The target is a DB domain-containing protein from Strongyloidea, a group of parasitic nematodes, and the sequence used here may represent a single domain of it.

Target sequence: NCGTAGSNWKPCIERKVADQVFGSCCERFVPPECRGLCIYETNAIEARVVLMHTIQPSRCRLYKYLPAVVHCAAQTHDNTECCRANGVAQIGEQCLQMCQPQENPRRFWGVKSLRKELVVCLAKWDQIMQCHQSGLRARKVPRPSA

The site is largely helical, with hydrophobic side chains bordered by polar and charged ones. The starting design, a 64-residue minibinder, meets it through its first and third helices.

Starting sequence: MSFFIRLMVILLLQMLEEWGLEGHLEEFEELAEKYVSNPNMSDDERAKAIFREFERIIRESSNQ

This is the structural model for those sequences.
């Protein structure tokens, strides 16, 4: 029992596997200097070190690439129910948009930085990422071959 | 947590720089630090206050 209100949004997928899926998407859509953002569990001390390094010396342009990061985190799932249960709407109802499936970043070529009304949603980043992690499901994985 | 509020401040500074409002960076950083450092505010309150200061700066710049 996992990924539901009854399980208290317990992840269905191991952390390392979840981060690998997230990271693989980010390799396609997020520039290297921003890839430190592509982790689901952001409350560990080592995660905070990586996030700060992404911002300060690596100079990730957050407003430009956060939409791509959220796209990769969501993995096409709608996690609005989890986000409501975890208080994401308290900072602003618009923040539930970050819990929904995102349009493919390539379709937004040259079009969209993060909308300014969504900036406050960073206050709930931990909750948004936790909810996206809880929405991941196992899928048929092609076996690697030589 | 206040860590992500600090990330928000960095993001907003990036936006001011991108929009050619570098003359406001020091002012905004000082105003934002007041809220980031305030132990009597929740992170939600901090985020909203910081964003209001940002919007005020943008609005006043466009009226001149």
């Amino acid at each position: 029992n996992c990924g539901t209100a009854g399980s208290n949004w317990k992840p269905c997928i191991e952390r390392k596997v979840a981060d690998q899926v997230f990271g693989s998407c980010c390799e396609r859509f997020v520039p290297p200097e921003c890839r430190g953002l592509c982790i689901y569990e952001t409350n560990a001390i080592e995660a905070r070190v990586v996030l700060m390094h992404t911002i300060q010396p690596s100079r990730c342009r957050l407003y430009k690439y956060l939409p791509a990061v959220v796209h990769c985190a969501a993995q096409t799932h709608d996690n609005t129910e989890c986000c409501r249960a975890n208080g994401v709407a308290q900072i602003g109802e618009q923040c539930l948009q970050m819990c929904q499936p995102q349009e493919n970043p390539r379709r937004f070529w040259g079009v969209k930085s993060l909308r300014k009304e969504l900036v406050v949603c960073l206050a709930k980043w931990d909750q948004i990422m936790q909810c996206h992690q809880s929405g991941l499901r196992a899928r048929k994985v092609p076996r690697p071959s030589a | 947590m206040s860590f992500f509020i600090r990330l928000m401040v960095i993001l907003l500074l990036q936006m001011l720089e991108e929009w050619g409002l570098e003359g406001h960076l020091e002012e905004f950083e000082e105003l934002a630090e007041k809220y980031v450092s305030n132990p009597n505010m929740s992170d939600d309150e901090r985020a909203k206050a910081i964003f209001r200061e940002f919007e005020r700066i943008i609005r006043e710049s466009s009226n001149q």

Binder helix 1 runs from the target's T42, L51 and W125, past V119 and L122, to L62 and Y63. Binder helix 3 lies against the target's I91, K116, V120 and K124. All structures and effects described here come from computation, and none has been measured experimentally. Each mutant is made from the current lead, initially the starting design, and compared with it.

## Mutant 1: positions 43 and 55

With D43→W and E55→Y in binder helix 3, predicted affinity is much lower. Beforehand, D43 has no stable contact with the target and E55 only grazes the target's K116. The mutant cannot be placed with confidence. Exchanging two acids for bulky aromatics may disturb the helix or the charge balance, but the contacts offer no clear explanation.

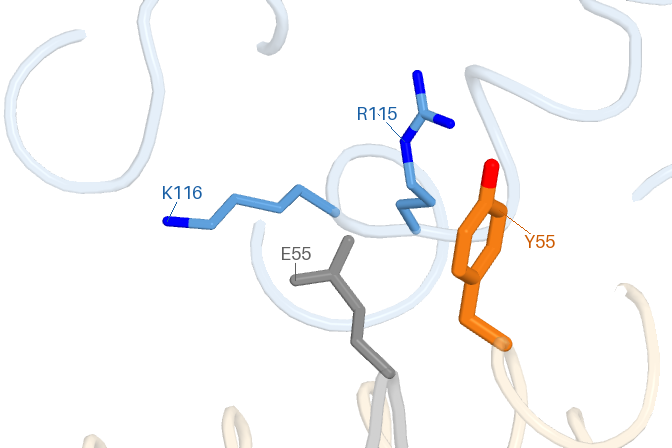
E55→Y near the target's R115 and K116, with the old side chain in gray, the new one in orange and target residues in blue. Only one of the repeated predictions is pictured each time, with dashes for its possible hydrogen bonds; the text goes by what most predictions agree on, which may be fewer bonds.

## Mutant 2: position 11

L11→W, in the middle of binder helix 1, gives a much poorer predicted binder. Leucine sits against the target's L62, V119 and L122. Tryptophan keeps these partners and adds Y63, but the binder's F4 loses the target's L51. The indole is probably too large for this recess and displaces the helix. The starting design remains the current lead.

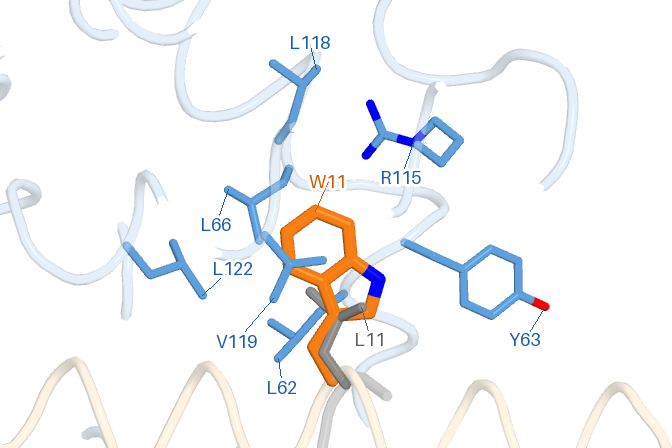
L11→W among the target's L62, Y63, V119 and L122.

## Mutant 3: positions 8 and 17

Together, M8→Q and E17→K in helix 1 leave predicted affinity essentially unchanged. Methionine rests on the target's V119, V120 and L122, and glutamine retains all but V120, while the binder's L7 and Q14 gain the target's L62. Position 17 makes no lasting contact with either charge. Glutamine's methylene groups may stand in for part of methionine's. Neither replacement is kept.

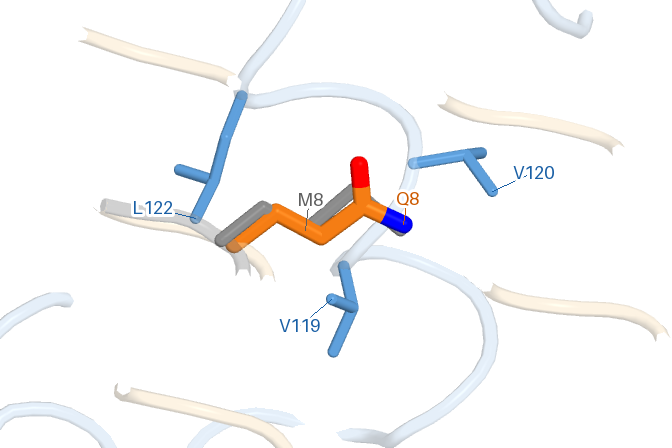
M8→Q beside the target's V119, V120 and L122.

## Mutant 4: position 48

The helix 3 replacement K48→L is expected to make a stronger binder. Both side chains lie against the target's I91, and the binder's M15 now also reaches the target's K116. Leucine plausibly suits an isoleucine neighbour better, offering a branched hydrocarbon surface with no charge to keep solvated. This mutant becomes the current lead.

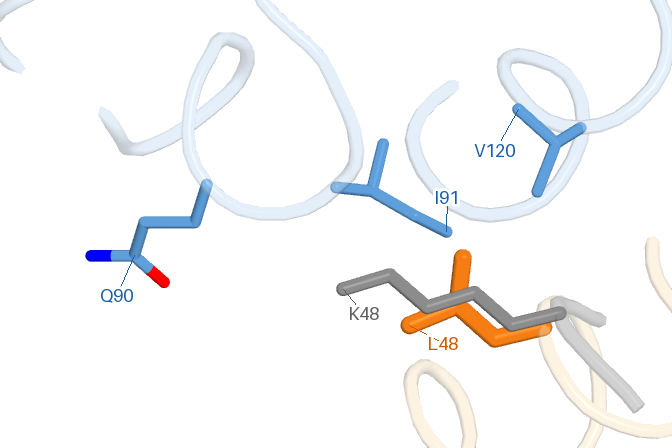
K48→L near the target's Q90, I91 and V120.

## Mutant 5: positions 4 and 11

Combining F4→W and L11→V in helix 1 yields a design predicted to bind better. In the current lead, F4 touches the target's T42, W125 and D126. Tryptophan keeps these, adds the target's A47 and A123, and forms a hydrogen bond to the T42 backbone, which a phenyl ring cannot donate. Valine preserves leucine's contacts with the target's L62, Y63, V119 and L122.

Nearby, the binder's L7 gains the target's L122 and W125 and M15 gains V119, while I5 loses its packing against A123 and M8 against L122. The helix may settle differently with more bulk at one position and less at the other, although the two effects cannot be separated. Both replacements join L48 in the current lead.

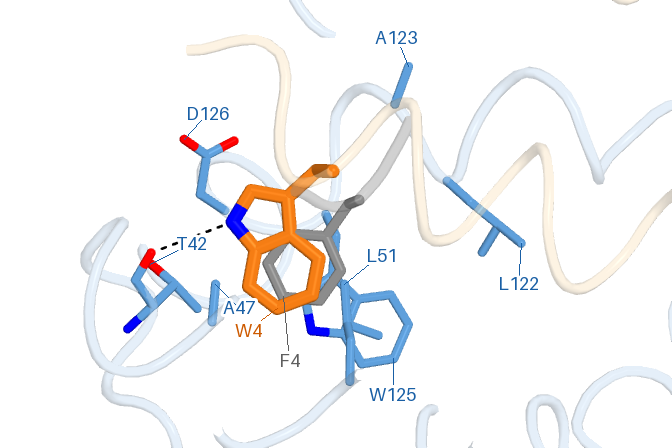
F4→W among the target's T42, A47, A123, W125 and D126.

## Mutant 6: positions 5 and 48

Predicted affinity is far lower after I5→T in helix 1 and L48→D in helix 3. Position 5 only brushes the target's A123 in either form. Aspartate gives up leucine's contact with the target's I91 and merely skims V120. A short, charged side chain is a poor match for these hydrocarbons and is the likelier cause, though threonine could also weaken helix 1. Both are discarded.

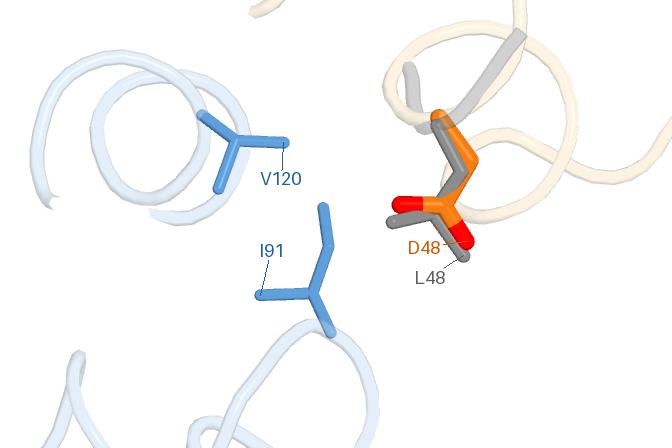
L48→D near the target's I91 and V120.

## Mutant 7: position 22

E22→G, in binder helix 2, makes no appreciable difference to predicted affinity. Neither residue engages the target, although the binder's M15 loses the target's K116. Glycine usually destabilizes a helix, but no cost is evident here. The current lead keeps E22.

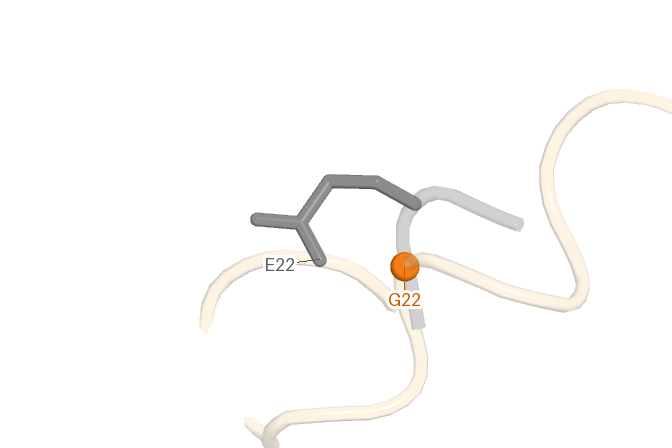
E22→G, with no target residue close enough to be drawn.

## Mutant 8: position 37

The mutant carrying S37→N, also in helix 2, is predicted to bind about as well as the current lead. Both small polar residues lie away from the interface. The binder's W4 trades the target's A123 for L37 and L51, and the binder's I10 gains the target's L62, shifts that may simply reflect variation between models. The replacement is not adopted.

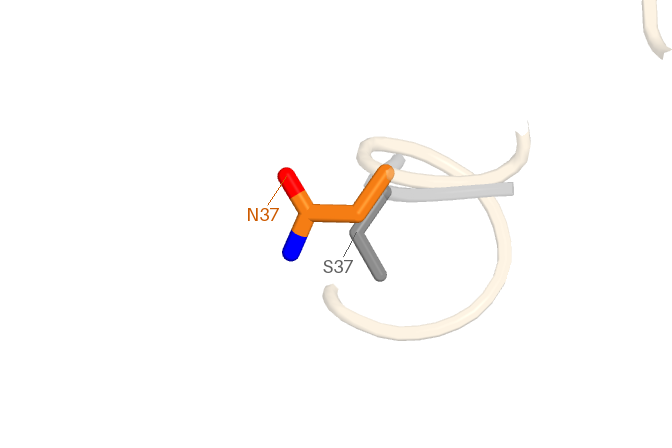
S37→N, with no target residue near enough to show.

## Mutant 9: positions 10 and 14

I10→V with Q14→Y, both in helix 1, produces a poorer predicted binder. Glutamine hydrogen-bonds to the backbone of the target's C60 and L62 and lies against R61 and Y63. Tyrosine makes neither bond and rests on the target's R59 and C60 instead. Position 10 moves from a marginal contact with the target's L62 to packing against Q56, and the binder's E17 gains a salt bridge to the target's R59. These gains may fail to repay the lost hydrogen bonds, though valine could share responsibility. The current lead stands.

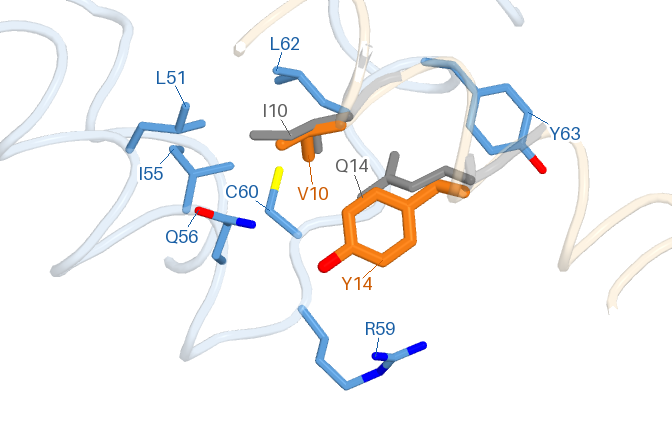
Q14→Y and I10→V near the target's Q56, R59, C60, L62 and Y63.

## Mutant 10: positions 4 and 14

With W4→L and Q14→L, the design is expected to be a far weaker binder, and no reliable bound arrangement emerges. In the current lead, these two helix 1 residues hydrogen-bond to the target's backbone, W4 at T42 and Q14 at C60 and L62. A leucine side chain can do neither, and covers less surface than an indole. The helix may thus lose two anchors at once.

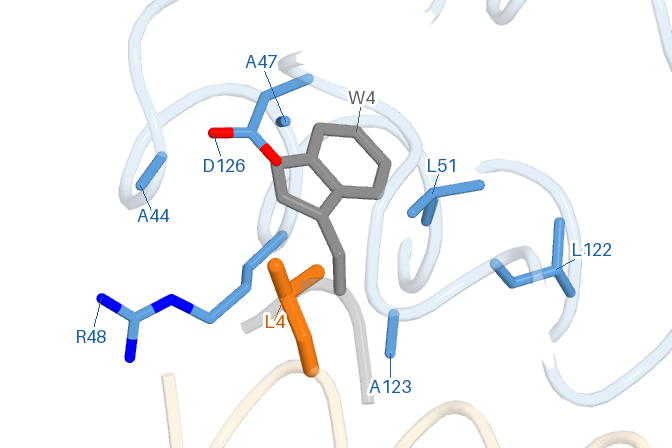
W4→L near the target's A47, L51, A123 and D126.

## Mutant 11: position 1

Predicted affinity holds steady with M1→P. This terminal loop position has no persistent target contact before or after, and proline's rigid backbone is easily accommodated ahead of a helix. The binder's F3, W4 and L7 pick up the target's M52, L51 and I55 respectively, while F3 and W4 lose the target's A47. The current lead retains M1.

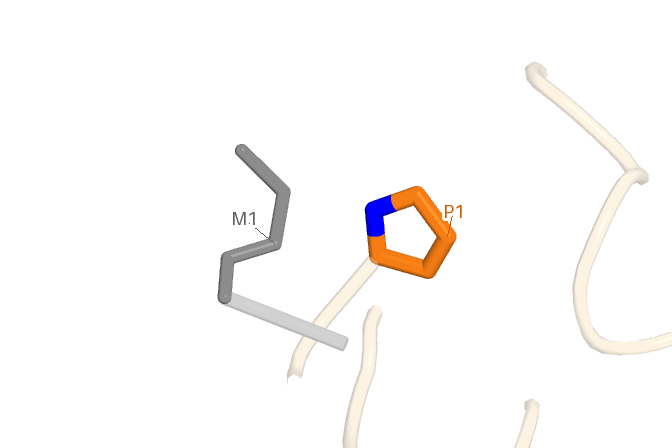
M1→P, with the old binder laid onto the new pose and no target residue close enough to be drawn.

## Mutant 12: position 14

On its own, Q14→L is predicted to bind worse. Leucine lies against the target's L62 and Y63 but cannot reproduce glutamine's hydrogen bonds to the C60 and L62 backbone, and the binder's W4 loses its packing against the target's T42. Exposed backbone groups appear to need a polar partner here. Because the decline is smaller than in mutant 10, W4→L probably added to that loss. Q14 is retained.

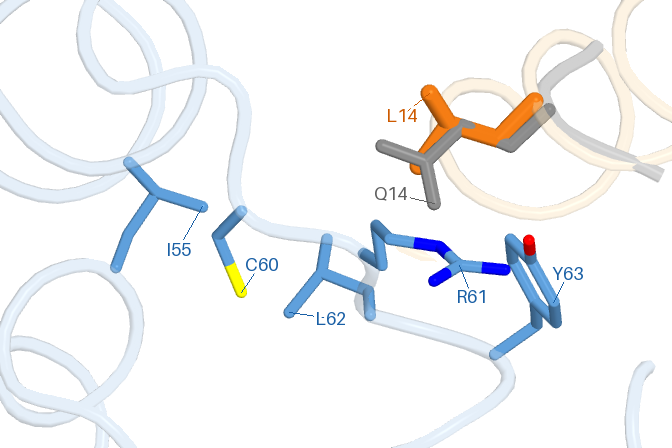
Q14→L beside the target's C60, R61, L62 and Y63.

## Mutant 13: position 3

F3→Q, near the start of helix 1, gives much lower predicted affinity. Phenylalanine lies against the target's A47 and R48, whereas the glutamine mutant has no dependable position on the target. A flat ring can cover both an alanine methyl group and the long stem of an arginine, which a flexible amide presumably does poorly. The current lead keeps F3.

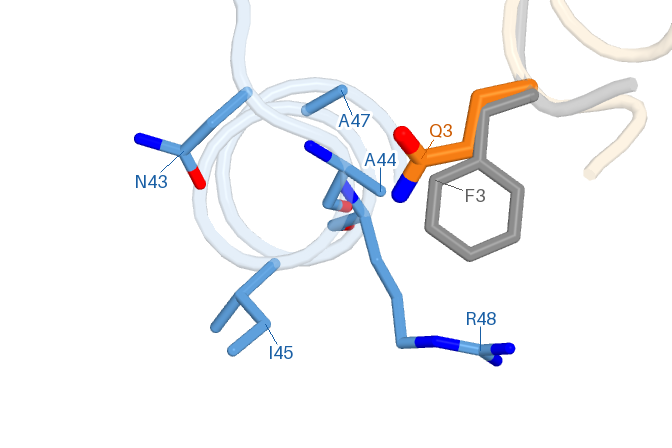
F3→Q near the target's A44, A47 and R48, with the mutant laid onto the earlier design's pose.

## Mutant 14: positions 3 and 10

The pair F3→Y and I10→M is a comparable predicted binder to the current lead. Tyrosine keeps the target's A47 and R48 and adds L51, consistent with an aromatic ring being what position 3 needs. Methionine reaches the target's L51, P57 and L62, where isoleucine only grazes L62. Meanwhile the binder's W4 gains the target's L51 but loses packing against T42 and A123, so gains and losses may cancel. Neither replacement is carried forward.

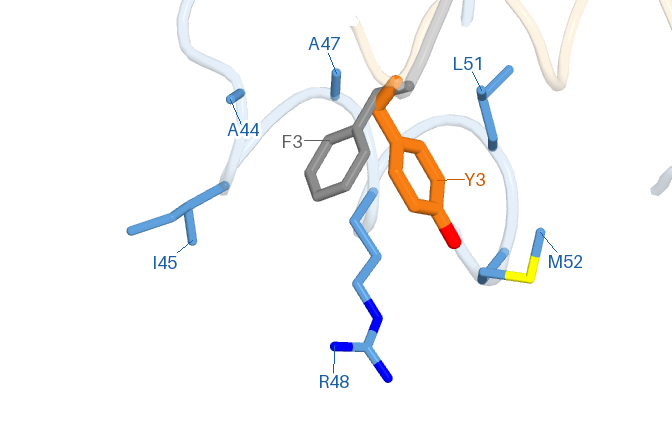
F3→Y beside the target's A47, R48 and L51.

## Mutant 15: positions 5 and 10

Introducing I5→V and I10→D into helix 1 makes a much poorer predicted binder, which cannot be confidently positioned. The two isoleucines have only slight contacts, I5 with the target's A123 and I10 with L62, so lost packing explains little. Aspartate, the more drastic change, may bring an unpaired charge near the target's I55 and L62. Both new residues also favor helices less, and neither is tested alone.

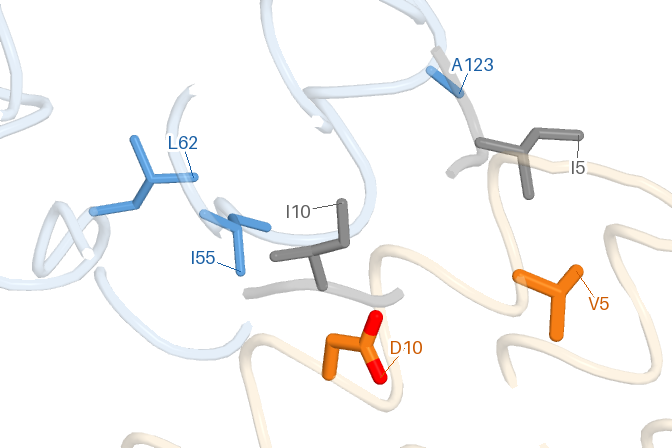
I10→D and I5→V with the target's I55, L62 and A123.

## Mutant 16: positions 14 and 18

Q14→K with E18→V is predicted to bind far worse, and the model offers no trustworthy complex. In the current lead, Q14 bonds to the target's C60 and L62 backbone, while E18, one helical turn along, both hydrogen-bonds to and lies against the target's Y63. Lysine cannot accept a hydrogen bond as an amide does, and valine's side chain forms none. Together they probably undo the polar attachment at this end of helix 1.

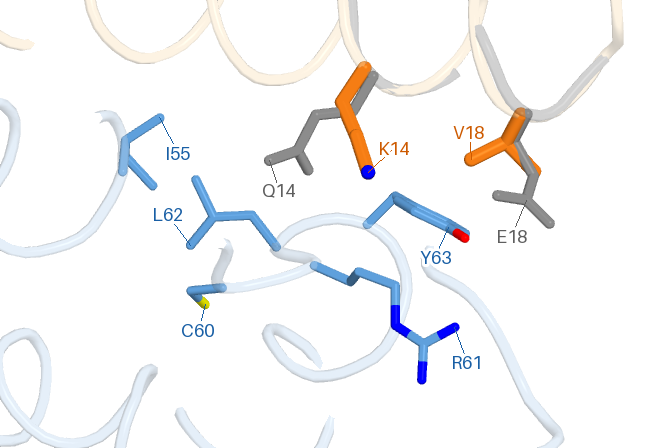
Q14→K and E18→V near the target's C60, R61, L62 and Y63, with the mutant laid onto the earlier design's pose.

## Mutant 17: position 7

L7→F in helix 1 leaves predicted affinity much as it was. Leucine contacts the target's L51, L122 and W125, and phenylalanine extends to L62 and L66 as well. The binder's W4 gains a hydrogen bond to the target's D126, and Q14 shifts its packing from the target's Y63 to L62. The pocket seems to have room for a ring, but leucine may already fill it adequately. L7 stays.

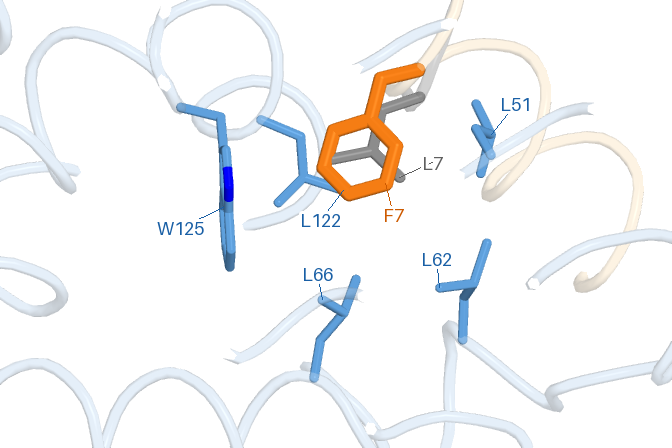
L7→F among the target's L51, L62, L66, L122 and W125.

## Mutant 18: position 10

The I10→L mutant is expected to be neither a stronger nor a weaker binder. Leucine lies against the target's Q56 and L62, where isoleucine only brushes L62. As with methionine in mutant 14, extra contact brings no predicted benefit, suggesting a peripheral position that accepts several nonpolar shapes. The current lead is unchanged.

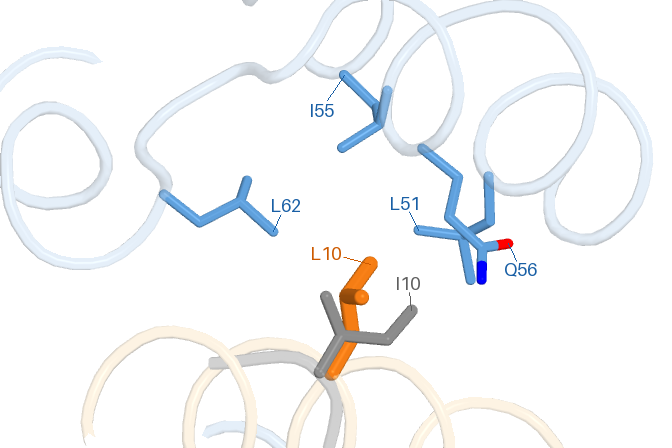
I10→L near the target's I55, Q56 and L62.

## Mutant 19: positions 7 and 47

For L7→V in helix 1 with A47→L in helix 3, predicted affinity is much lower. Valine keeps the target's L51 and adds I55, but no longer reaches L122 or W125. The binder's A47 lightly touches the target's I91, V120 and A123, whereas leucine there makes no stable contact. The binder's F3 and W4 also shift, leaving the target's A47 for M52 and for L51 and L122 respectively, and W4 loses its packing against T42. An underfilled pocket, a helix 3 displaced by added bulk, or both could be responsible.

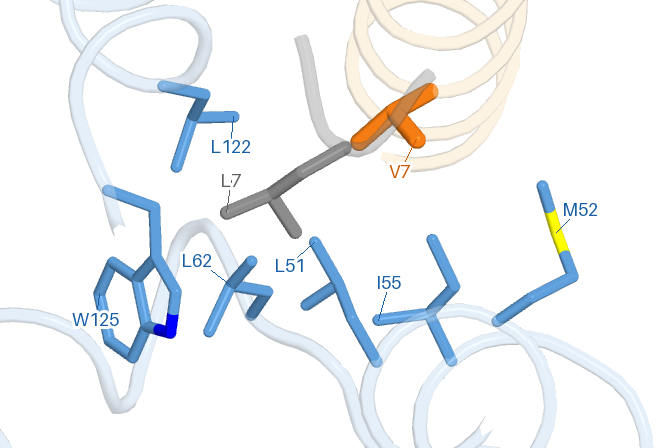
L7→V among the target's L51, I55, L122 and W125.

## What the target wants from a binder

The best predicted binder overall is mutant 5, which differs from the starting design by F4→W, L11→V and K48→L and has a confidently modelled interface.

Final sequence: MSFWIRLMVIVLLQMLEEWGLEGHLEEFEELAEKYVSNPNMSDDERALAIFREFERIIRESSNQ

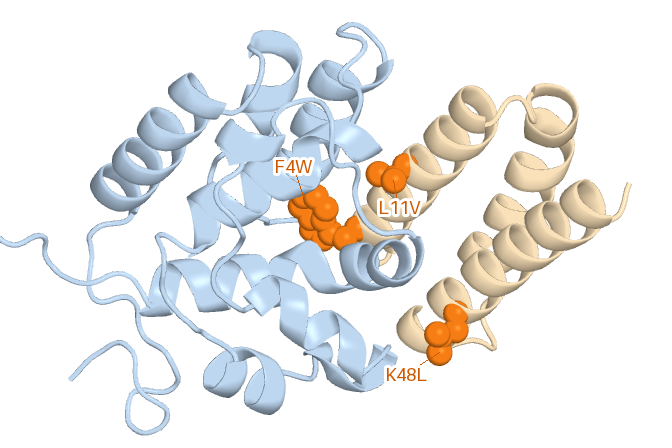
The final complex, with the target in pale blue, the binder in pale orange and side chains that differ from the start as orange spheres.

The predictions favor a binder helix with a hydrophobic middle and hydrogen bonds at both ends. At one end, position 3 suits an aromatic ring against the target's A47 and R48, and W4 combines broad packing with a bond to the target's T42 backbone. In the middle, position 7 takes leucine or phenylalanine against the target's L51, L122 and W125, and position 11 suits a compact aliphatic residue between L62 and V119. The binder's M8, L12 and M15 also cover the target's V119. At the other end, Q14 pairs with the target's C60 and L62 backbone, and E18 with Y63.

On binder helix 3, the predictions favor leucine at position 48 against the target's I91. It is supported in the model by a salt bridge from the binder's D44 to the target's K124, and by the binder's F51 and F54 against the target's K116, although these positions are never varied. Binder positions 1, 22 and 37 tolerate the replacements tried.

The clearest things to avoid are tryptophan at position 11, glutamine at position 3 and loss of the glutamine at position 14. Paired replacements also argue, less directly, against aspartate at 10 or 48, leucine at 4, valine at 7 with leucine at 47, and aromatics at 43 and 55. Added contacts often leave predicted affinity no higher, so the predictions favor side chains matched to the size and polarity of each part of the site.